# A two-helix minibinder on GrpE protein homolog 2: a design walk-through

Our target is GrpE protein homolog 2, mitochondrial, from Pongo abelii; proteins of this family help the mitochondrial Hsp70 chaperone release its nucleotide. Everything I show you, structures and outcomes alike, is computed; nobody has measured an affinity here.

Target sequence: STATQRTAGEDCRSEDPPDELGPPLAERALRVKAVKLEKEVQDLTVRYQRAVADCENIRRRTQRCVEDAKIFGIQSFCKDLVEVADILEKTTECISEESEPEDQKLTLEKVFRGLLLLEAKLKSVFAKHGLEKLTPIGDKYDPHEHELICHVPAGVGVQPGTVALVRQDGYKLHGRTIRLARVEVAVESQRRL

Starting binder: FLEIVLERFEEIFDRLIKKLERFEKKGSGKNKDVFDKAIKKLKALKKHFKEVMKSFLSIAKKA

Backbone model:
């Protein structure tokens, strides 16, 4: 019974029946190249995704550092302002402790001394935290720090292109301008003498 | 935080100014020039403090 199979019904003896290479060599080469390119695309995609993730991690870390610095700076400034409030309250108490008006001059001396301490402490606190008032009269006009209101004729000894008058003081914080000084800039006046 | 601090400081400045004005009235005006000087300086300090705090608040809001 089993003597099956002398001549398999299948035509395996053909060596190259279908033209697997016939249709063509170029088509098979293109398929191999397509597979290689697909793998390359996949590899580059993974590398790209890793690079994006790394950039995002750096960005988040940088943003958190920036936010922490802002919070720390504000807290430090508020803490220093408590000291200013203490001086102000002590000055106020000088008046309260002086209940009789007969020696107003002595009381006023205490108040002026308290005000001098207050002014000095405020100046120190502002300087400690990098705040600088811009009053750029006589300085060269700088559009990054100054807002031009108008031009005025240059007077004797005033160079054209310099700030002749400050209408409103500006402010810088740690060297960065936070409010432009509003200025009038000198220009040459010889157009008509 | 800064808004609360600014409001608190303005109250304290105003209280001191009011106390000086009351003290001047008690004194019959003998030292009016000195009182006016003290009040003027205190108002100038309040103005400068307010300007600085407003500048900080503007930066904080933009950030």
């Amino acid at each position: 019974s089993t003597a099956t199979q002398r001549t398999a019904g299948e035509d395996c003896r053909s060596e190259d029946p279908p033209d697997e290479l016939g249709p063509p060599l170029a088509e098979r080469a293109l398929r191999v190249k397509a597979v290689k390119l697909e793998k390359e695309v996949q590899d580059l995609t993974v590398r790209y995704q890793r690079a994006v993730a790394d950039c995002e991690n750096i960005r988040r870390r940088t943003q958190r550092c920036v936010e922490d610095a802002k919070i720390f700076g504000i807290q430090s400034f508020c803490k220093d302002l408590v000291e200013v409030a203490d001086i102000l309250e002590k000055t106020t108490e000088c008046i309260s402790e002086e209940s009789e008006p007969e020696d107003q001059k002595l009381t006023l001396e205490k108040v002026f001394r308290g005000l001098l301490l207050l002014e000095a402490k405020l100046k120190s606190v502002f300087a400690k935290h990098g705040l600088e008032k811009l009053t750029p009269i006589g300085d060269k006009y700088d559009p990054h720090e100054h807002e031009l209101i108008c031009h005025v004729p240059a007077g004797v000894g005033v160079q054209p292109g310099t700030v002749a008058l400050v209408r409103q003081d500006g402010y810088k914080l740690h060297g960065r301008t936070i409010r432009l000084a509003r200025v009038e800039v000198a220009v040459e006046s010889q157009r008509r003498l | 935080f800064l808004e609360i601090v600014l409001e608190r400081f303005e109250e304290i400045f105003d209280r001191l100014i009011k106390k000086l004005e009351r003290f001047e009235k008690k004194g019959s005006g003998k030292n009016k020039d000195v009182f006016d000087k003290a009040i003027k300086k205190l108002k100038a300090l309040k103005k400068h403090f307010k300007e600085v705090m407003k500048s900080f608040l503007s930066i904080a809001k933009k950030a």

The starting design is a 63-residue minibinder: two helices joined by a short loop, lying along a mostly helical face of the target. Helix 1 sets a stripe of greasy side chains, including Phe9, Ile12, Phe13, Leu16, Leu20 and Phe23, against target residues running from Leu81 to Ile95 and on to Val111. Helix 2 covers the neighboring ground. Its Val34, Phe35 and Ala38 meet the target's Leu108 and Phe112, while Phe49, Val52, Phe56 and Ile59 reach Phe126 and a strand patch with Leu131, Leu173 and Ile178. Binder Lys41 adds a salt bridge to the target's Glu119.

Each design below applies its swaps to the baseline, meaning the best design so far. Before you read on from the swaps, try a guess.

Design 1. The swaps are E24G on helix 1 and I59Y near the end of helix 2. For this variant, the predicted binding affinity holds steady, and the baseline stays as it is. In the baseline, Glu24 only grazes the target's Gln104, while Ile59 rests against Leu173 and Ile178. The model doesn't place either new side chain with confidence, so the contacts can't tell us how Gly24 and Tyr59 are accommodated.

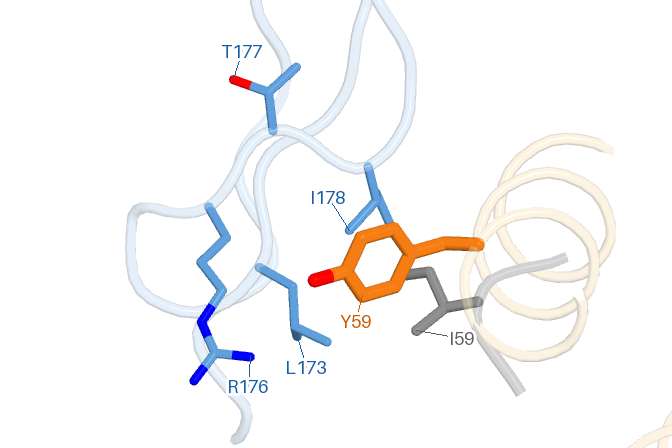
I59Y beside target residues Leu173, Arg176, Thr177 and Ile178, with the old side chain in gray, the new one in orange and the target in blue. In every panel, a dashed line is a polar contact in that particular model; the text counts only contacts that most of the models share.

Design 2. Here we have F9I and I12L on helix 1, with K41M and V52P on helix 2. If these four are introduced into the binder, binding to the target is predicted to improve, and they become the new baseline. Ile9 keeps Phe9's contacts with Leu81, Val84 and Ala85. Leu12 still meets Leu88 and adds Ala85 and Glu89. Lys41 gives up its salt bridge with Glu119, and Met41 lies against Leu115 and Leu116 instead. Pro52 keeps Val52's neighbors: Phe126, Leu131 and Tyr171. A likely factor is that uncharged Met suits those leucines better than Lys does, but the four swaps came together, so none earns the credit alone.

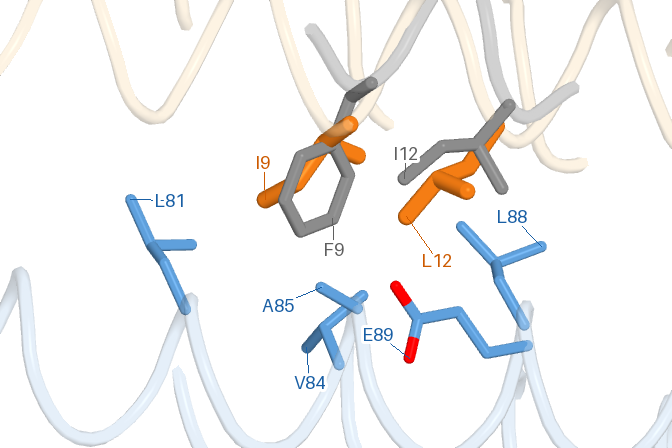
F9I and I12L beside target residues Leu81, Val84, Ala85, Leu88 and Glu89.

Design 3. The swaps are L12I and K19F, both on helix 1. The entry for this pair lists its predicted effect on binding as unfavorable, so the baseline stands. Leu12 had been touching Ala85, Leu88 and Glu89. Lys19 had been lying against Thr92 and Ile95, with a hydrogen bond to Ser96. Neither replacement gets a trustworthy position in the model. Phe can't replace the charged, polar end of Lys, which may be part of the cost, but the pair doesn't separate the two effects.

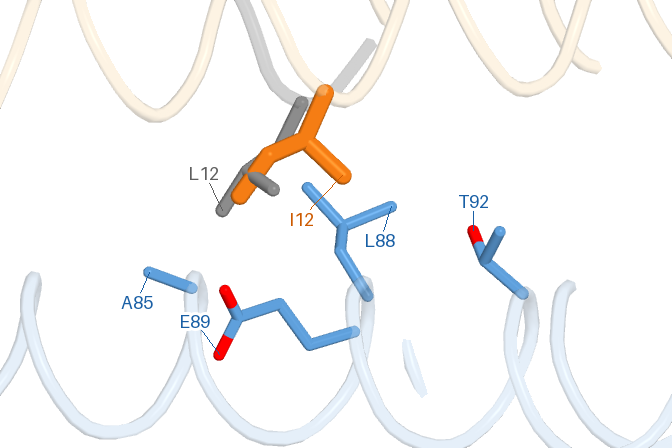
L12I beside target residues Ala85, Leu88, Glu89 and Thr92.

Design 4. We stay on helix 1 with R8H and L20F. For this variant, we'd expect binding to be weaker than the running best's, and neither swap is kept. Arg8 makes a salt bridge with the target's Glu89, and Leu20 sits against Ile95. Both new side chains are placed too uncertainly to read their contacts. One inference is that Phe's larger ring doesn't fit the space Leu20 fills.

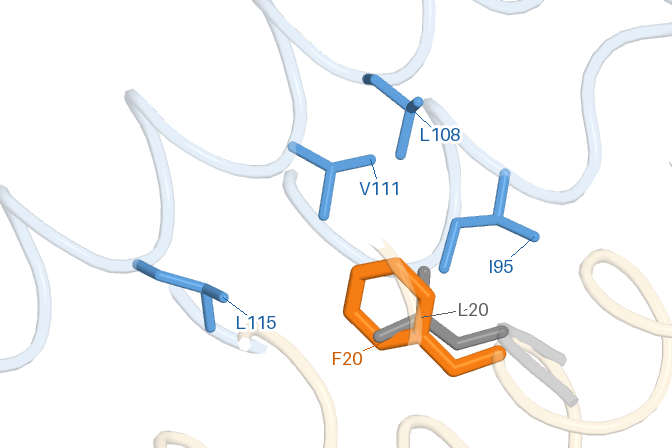
L20F beside target residues Ile95, Leu108, Val111 and Leu115.

Design 5. The swaps are K26E, at the far end of helix 1, and H48F on helix 2. It is through K26E and H48F that the binder is modified, and its predicted affinity for the target holds steady; the baseline is unchanged. Lys26 makes only light contact with Ser99, Pro101 and Gln104, and Glu26 keeps just a light touch on Pro101. His48 brushes Phe126, Lys133 and Tyr171, whereas Phe48 settles against Leu122, Lys123 and Phe126. The contacts don't say why that extra nonpolar contact brings no expected gain.

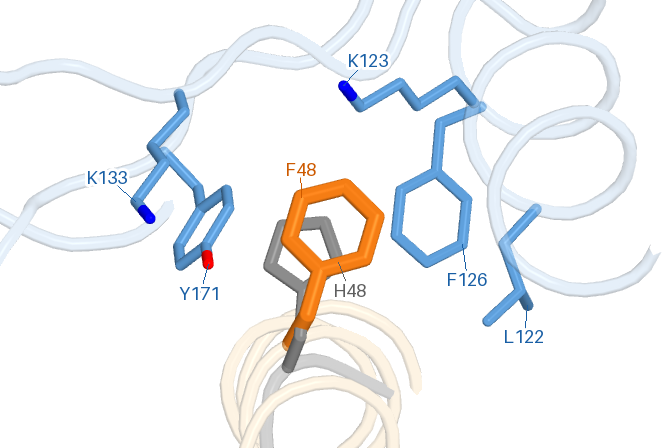
H48F beside target residues Leu122, Lys123, Phe126, Lys133 and Tyr171.

Design 6. Now I9W on helix 1 joins N31F in the loop. For this variant, the binding affinity is predicted to decline, so we keep Ile9 and Asn31. Ile9 touches Leu81, Val84 and Ala85; Trp9 keeps only Val84 and picks up Leu122. In the loop, Asn31 lightly touches Gln104, Lys105 and Leu108, and Phe31 presses more firmly on the same three. Farther along, Met41 loses Leu116 and Leu45 loses Leu118. Trp is much bulkier than Ile, which probably makes it a poor match for this spot.

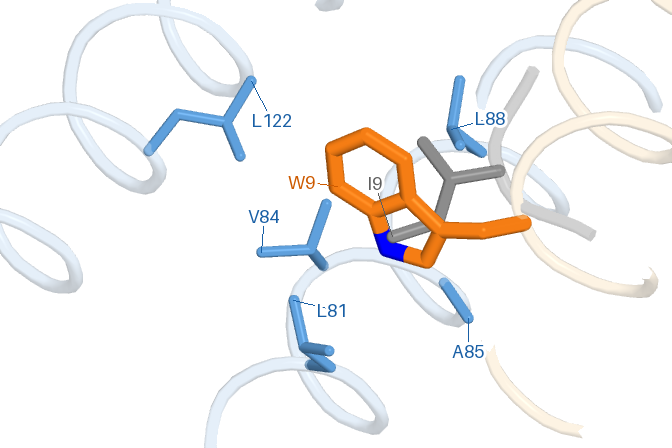
I9W beside target residues Leu81, Val84, Ala85, Leu88 and Leu122.

Design 7. The swaps are L12F on helix 1 and L45E on helix 2. If both are introduced into the binder, binding to the target is predicted to weaken, and the baseline holds its place. Phe12 keeps Ala85 and Leu88 but loses Glu89, and Arg8's salt bridge with that same Glu89 disappears. Leu45 had sat against Leu118 and Glu119; Glu45 still touches Glu119 but no longer Leu118. Two negative charges side by side should repel, a plausible part of the loss.

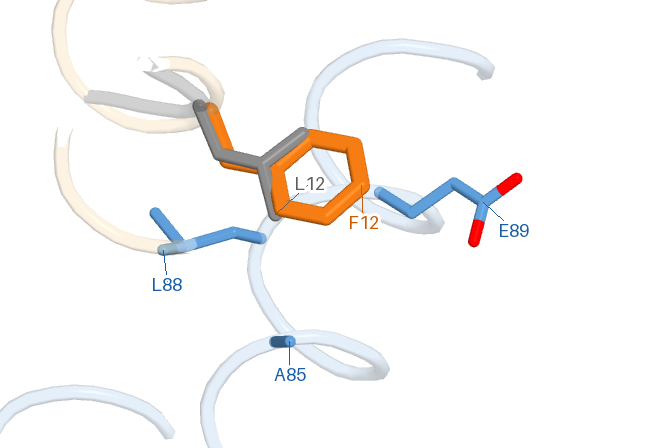
L12F beside target residues Ala85, Leu88 and Glu89.

Design 8. We return to two familiar positions with R8L on helix 1 and H48N on helix 2. The entry for R8L and H48N lists its predicted effect on binding as null, so nothing is carried forward. Arg8's salt bridge with Glu89 goes, and Leu8 finds no lasting partner on the target. Asn48 keeps light contact with Phe126 and Lys133 but lets go of Tyr171. The Arg8 salt bridge, then, may contribute little overall, perhaps because it is exposed to water.

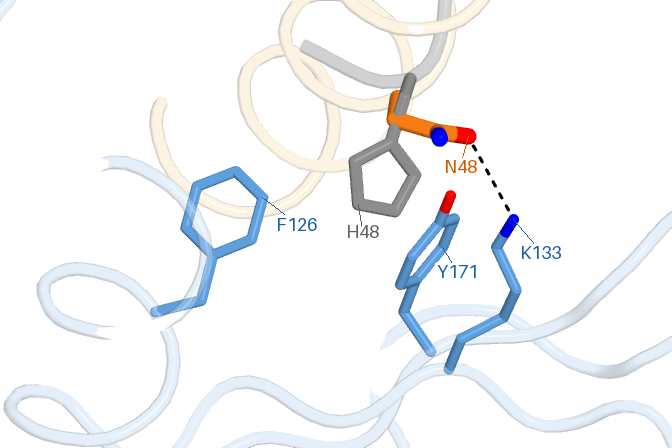
H48N beside target residues Phe126, Lys133 and Tyr171.

Design 9. The swaps are I9Q and R15K, both on helix 1. For this variant, we'd expect binding to be weaker than the running best's, and the baseline stays put. The Gln9 side chain hydrogen-bonds to the backbone of the target's Leu81 and still touches Ala85, but Ile9's contact with Val84 is gone. Position 15 hardly changes: Arg or Lys, it only skims Thr92. The inference is that a polar side chain suits this greasy strip poorly, even with a hydrogen bond.

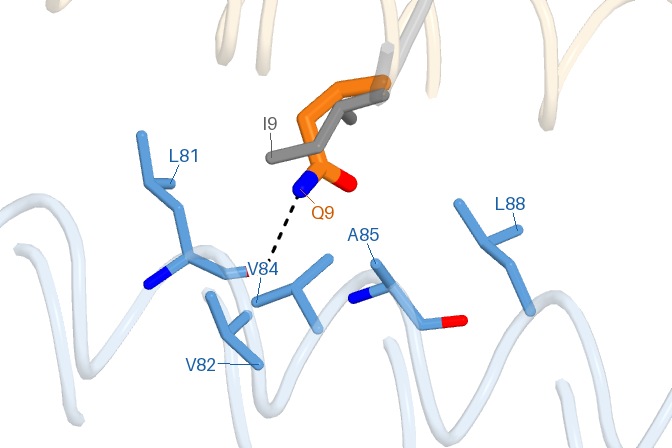
I9Q beside target residues Leu81, Val82, Val84, Ala85 and Leu88.

Design 10. This one pairs F13M on helix 1 with L45F on helix 2. It is through F13M and L45F that the binder is modified, and its predicted affinity for the target falls; we go back to the baseline. Phe13 spans Leu88 and Leu118, while Met13 holds only Leu88. Phe45 keeps Leu118 and Glu119 and adds Leu115. The added contact at 45 evidently doesn't rescue the pair, and losing Phe13's broad aromatic surface may be part of the reason.

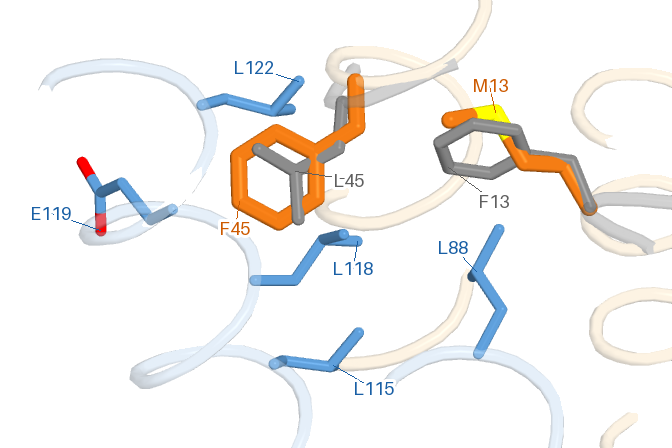
L45F and F13M beside target residues Leu88, Leu115, Leu118, Glu119 and Leu122.

Design 11. Both swaps are on helix 2: A44R and E51D. For this variant, the binding affinity is predicted to improve, and both become part of the baseline. Ala44 had no settled contact with the target; Arg44 forms a salt bridge with Glu119. Glu51 already had a salt bridge with the target's Arg179. Asp51 keeps it and adds a hydrogen bond from its own backbone to Arg179, though it also sits near the like-charged Asp169. Arg44's positive charge opposite Glu119 is a sensible candidate for the gain, but the pair doesn't prove it.

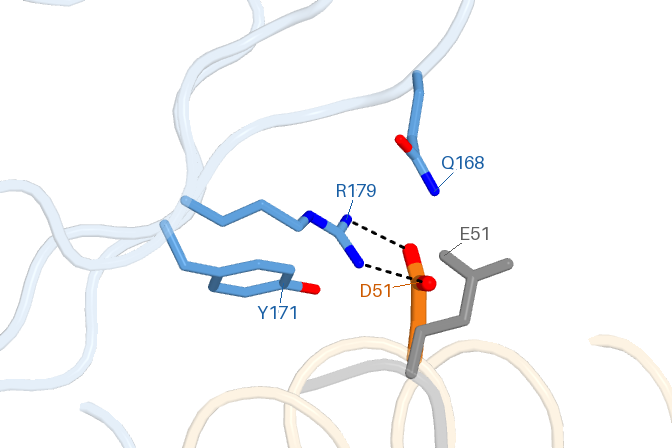
E51D beside target residues Gln168, Tyr171 and Arg179.

Design 12. Four swaps arrive together: L16G and L20K on helix 1, F35H and F56Y on helix 2. If they are introduced into the binder, binding to the target is predicted to weaken by a large margin, and the baseline survives. The old side chains cover a lot of ground: Leu16 on Thr91 and Thr92, Leu20 on Ile95 and Val111, Phe35 on Gln104 and Leu108, Phe56 on Phe77 and Leu173. None of the four replacements is confidently placed. Together they strip away nonpolar surface and add polarity, which likely accounts for much of the drop, though we can't divide it among them.

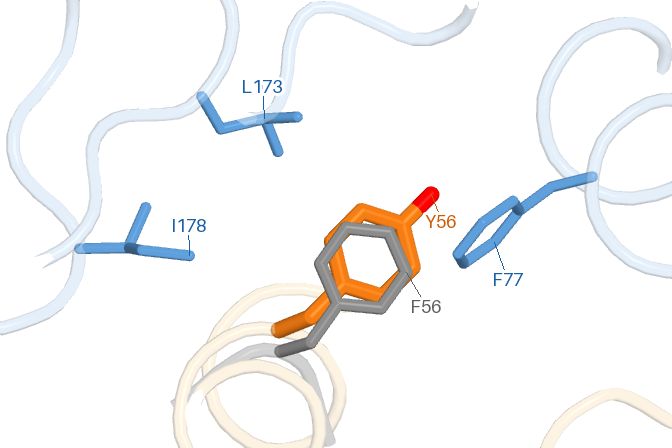
F56Y beside target residues Phe77, Leu173 and Ile178.

Design 13. The swaps are M41E and P52Y, both on helix 2. The entry for this pair lists its predicted effect on binding as unfavorable, and Met41 and Pro52 remain. Met41 touches Phe112, Leu115 and Leu116; Glu41 keeps only Leu115 and sits near the target's Glu119. Tyr52 holds on to Phe126 and Leu131 but loses Tyr171. Asp51's backbone hydrogen bond to Arg179 vanishes too. Negative charge close to Glu119 probably hurts here.

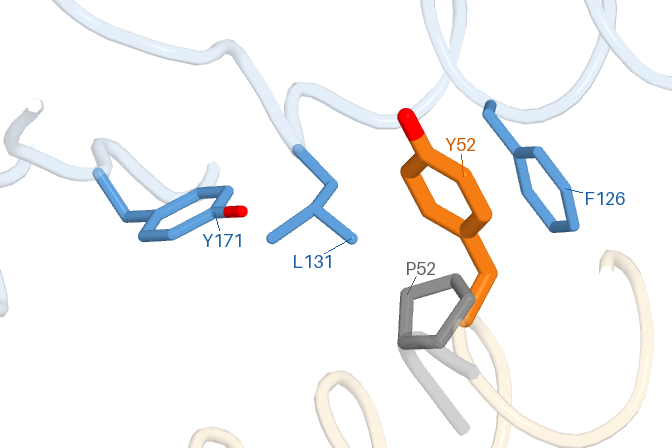
P52Y beside target residues Phe126, Leu131 and Tyr171.

Design 14. Two modest-looking swaps on helix 1: L20M and E24D. For this variant, we'd expect binding to be weaker than the running best's, so the baseline doesn't move. Yet Met20 touches the same Ile95 and Val111 that Leu20 did. Glu24 had only a faint contact with Gln104, and the shorter Asp24 has no steady one. Nearby, Phe23's backbone and Asn31 both lose hydrogen bonds to Gln104. The contacts at the two swapped positions don't really explain the decline.

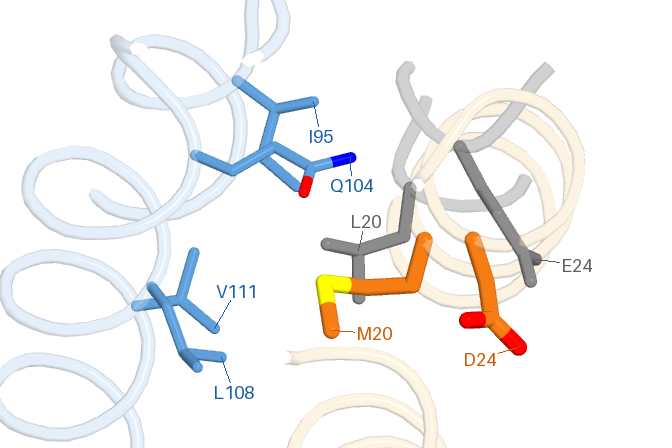
L20M and E24D beside target residues Ile95, Gln104, Leu108 and Val111.

Design 15. The swaps are F23M, toward the end of helix 1, and F56V on helix 2. It is through F23M and F56V that the binder is modified, and its predicted affinity for the target falls; both phenylalanines stay. Phe23 reaches Ile95, Glu98, Gln104 and Thr107, and its backbone hydrogen-bonds to Gln104. Met23 keeps only Ile95 and Thr107. Phe56 rests on Phe77 and Leu173, while Val56 makes just glancing contact with Phe77, Leu131 and Ile178. Val is smaller than Phe, so it likely leaves part of that surface uncovered.

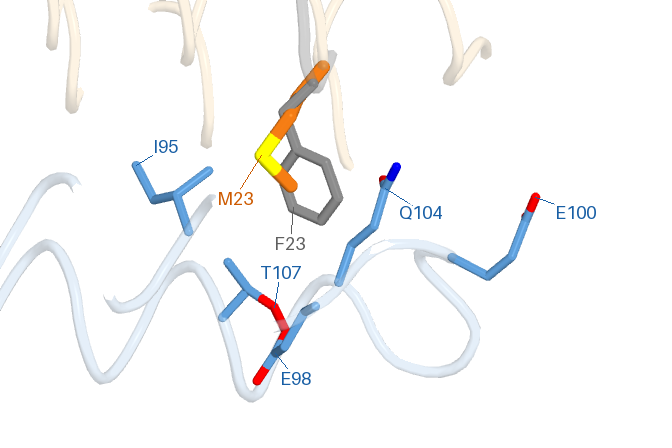
F23M beside target residues Ile95, Glu98, Glu100, Gln104 and Thr107.

Design 16. We move to the very first residue with F1M, and to helix 2 with K37R. For this variant, the binding affinity is predicted to improve by a large margin, and both swaps enter the baseline. Phe1 only grazes the target's Cys78, whereas Met1 sits firmly against it. Position 37 goes the other way: Lys37 lies on Phe112, and Arg37 hardly reaches it. Met's flexible, nonpolar chain may suit the spot by Cys78, but contact changes this small don't account for so large a gain.

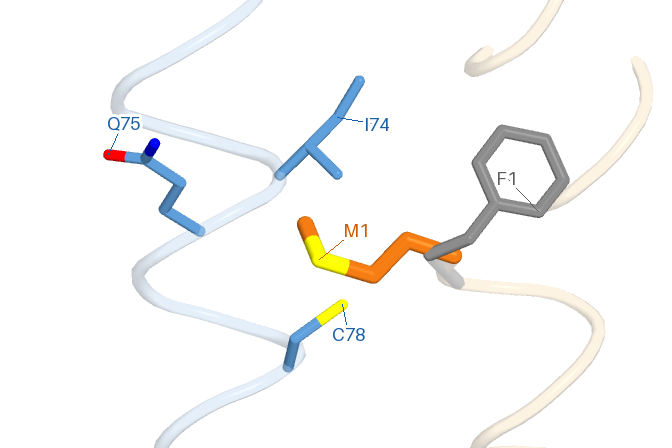
F1M beside target residues Ile74, Gln75 and Cys78.

Design 17. F23M comes back, this time with N31L in the loop. If the pair is introduced into the binder, binding to the target is predicted to stay about the same, and the baseline is kept. Met23 retains Gln104 and Thr107 but gives up Ile95, Ser99 and the backbone hydrogen bond to Gln104. Asn31 trades its own hydrogen bond to Gln104 for Leu31's contacts with Gln104, Lys105 and Leu108. Leu31's nonpolar contact may offset what is lost, though the pair can't show that.

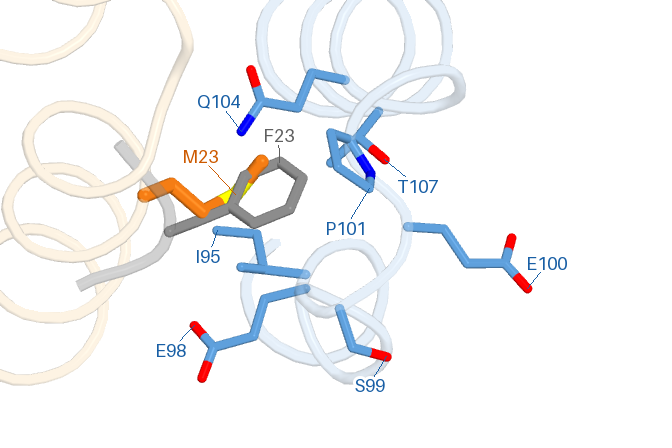
F23M beside target residues Ile95, Glu98, Ser99, Glu100, Pro101, Gln104 and Thr107.

Design 18. N31L returns as well, now with D33R at the start of helix 2. The entry for N31L and D33R lists its predicted effect on binding as null, so the baseline is untouched. Leu31 again exchanges the hydrogen bond to Gln104 for contact with Gln104, Lys105 and Leu108. Neither Asp33 nor Arg33 has a steady partner on the target. The inference is that position 31 accepts either a polar or a nonpolar side chain.

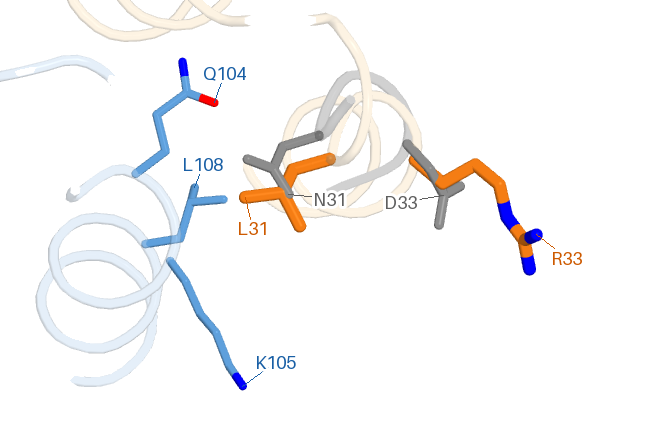
N31L and D33R beside target residues Gln104, Lys105 and Leu108.

That makes design 16 the best overall, with predicted binding far stronger than the starting design's and a confidently modelled interface.

Final binder: MLEIVLERIEELFDRLIKKLERFEKKGSGKNKDVFDRAIKMLKRLKKHFKDPMKSFLSIAKKA

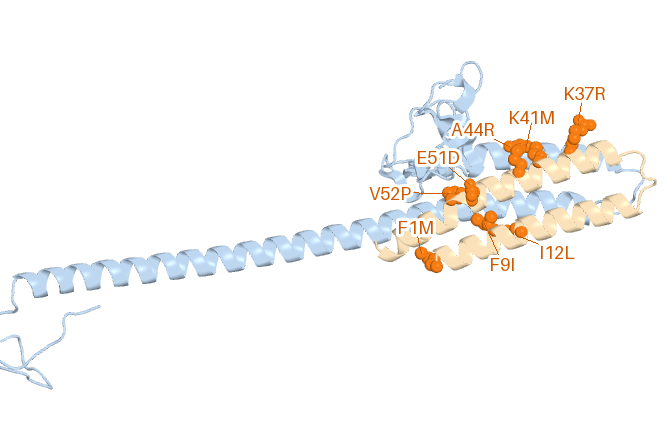
The whole final complex, with the target in pale blue, the binder in pale orange and the side chains that differ from the start as orange spheres.

So what does this target want from a binder? The predictions favor two helices with a continuous nonpolar face. On helix 1, that means Ile at 9, Leu at 12, 16 and 20, and Phe at 13, set against the target's Leu81 to Ile95 stretch and Val111. Trp or Gln at 9, Ile or Phe at 12, and Phe, Lys or Met at 20 all appear only in designs expected to be weaker, although always alongside other swaps.

On helix 2, the predictions favor Phe at 35 and 56, Met at 41, Leu at 45 and Pro at 52, covering the ground from Leu108 to Phe126 and the strand patch beyond. Around the target's Glu119, they favor a positive charge at 44 next to nonpolar neighbors; Glu at 41 or 45 is best avoided. An acidic residue at 51 can pair with Arg179. At the front end, Met1 against Cys78 arrived with the largest predicted gain, but Arg37 came with it, so its share is unknown.

The edges look more forgiving. Positions 26, 31, 33 and 48 took quite different side chains with little predicted change, and so did 8 when Leu replaced Arg. Position 23 stays open: Met there was part of one weaker design and one that held level. The broad lesson is to protect the nonpolar core first, then place charges where the target offers the opposite one.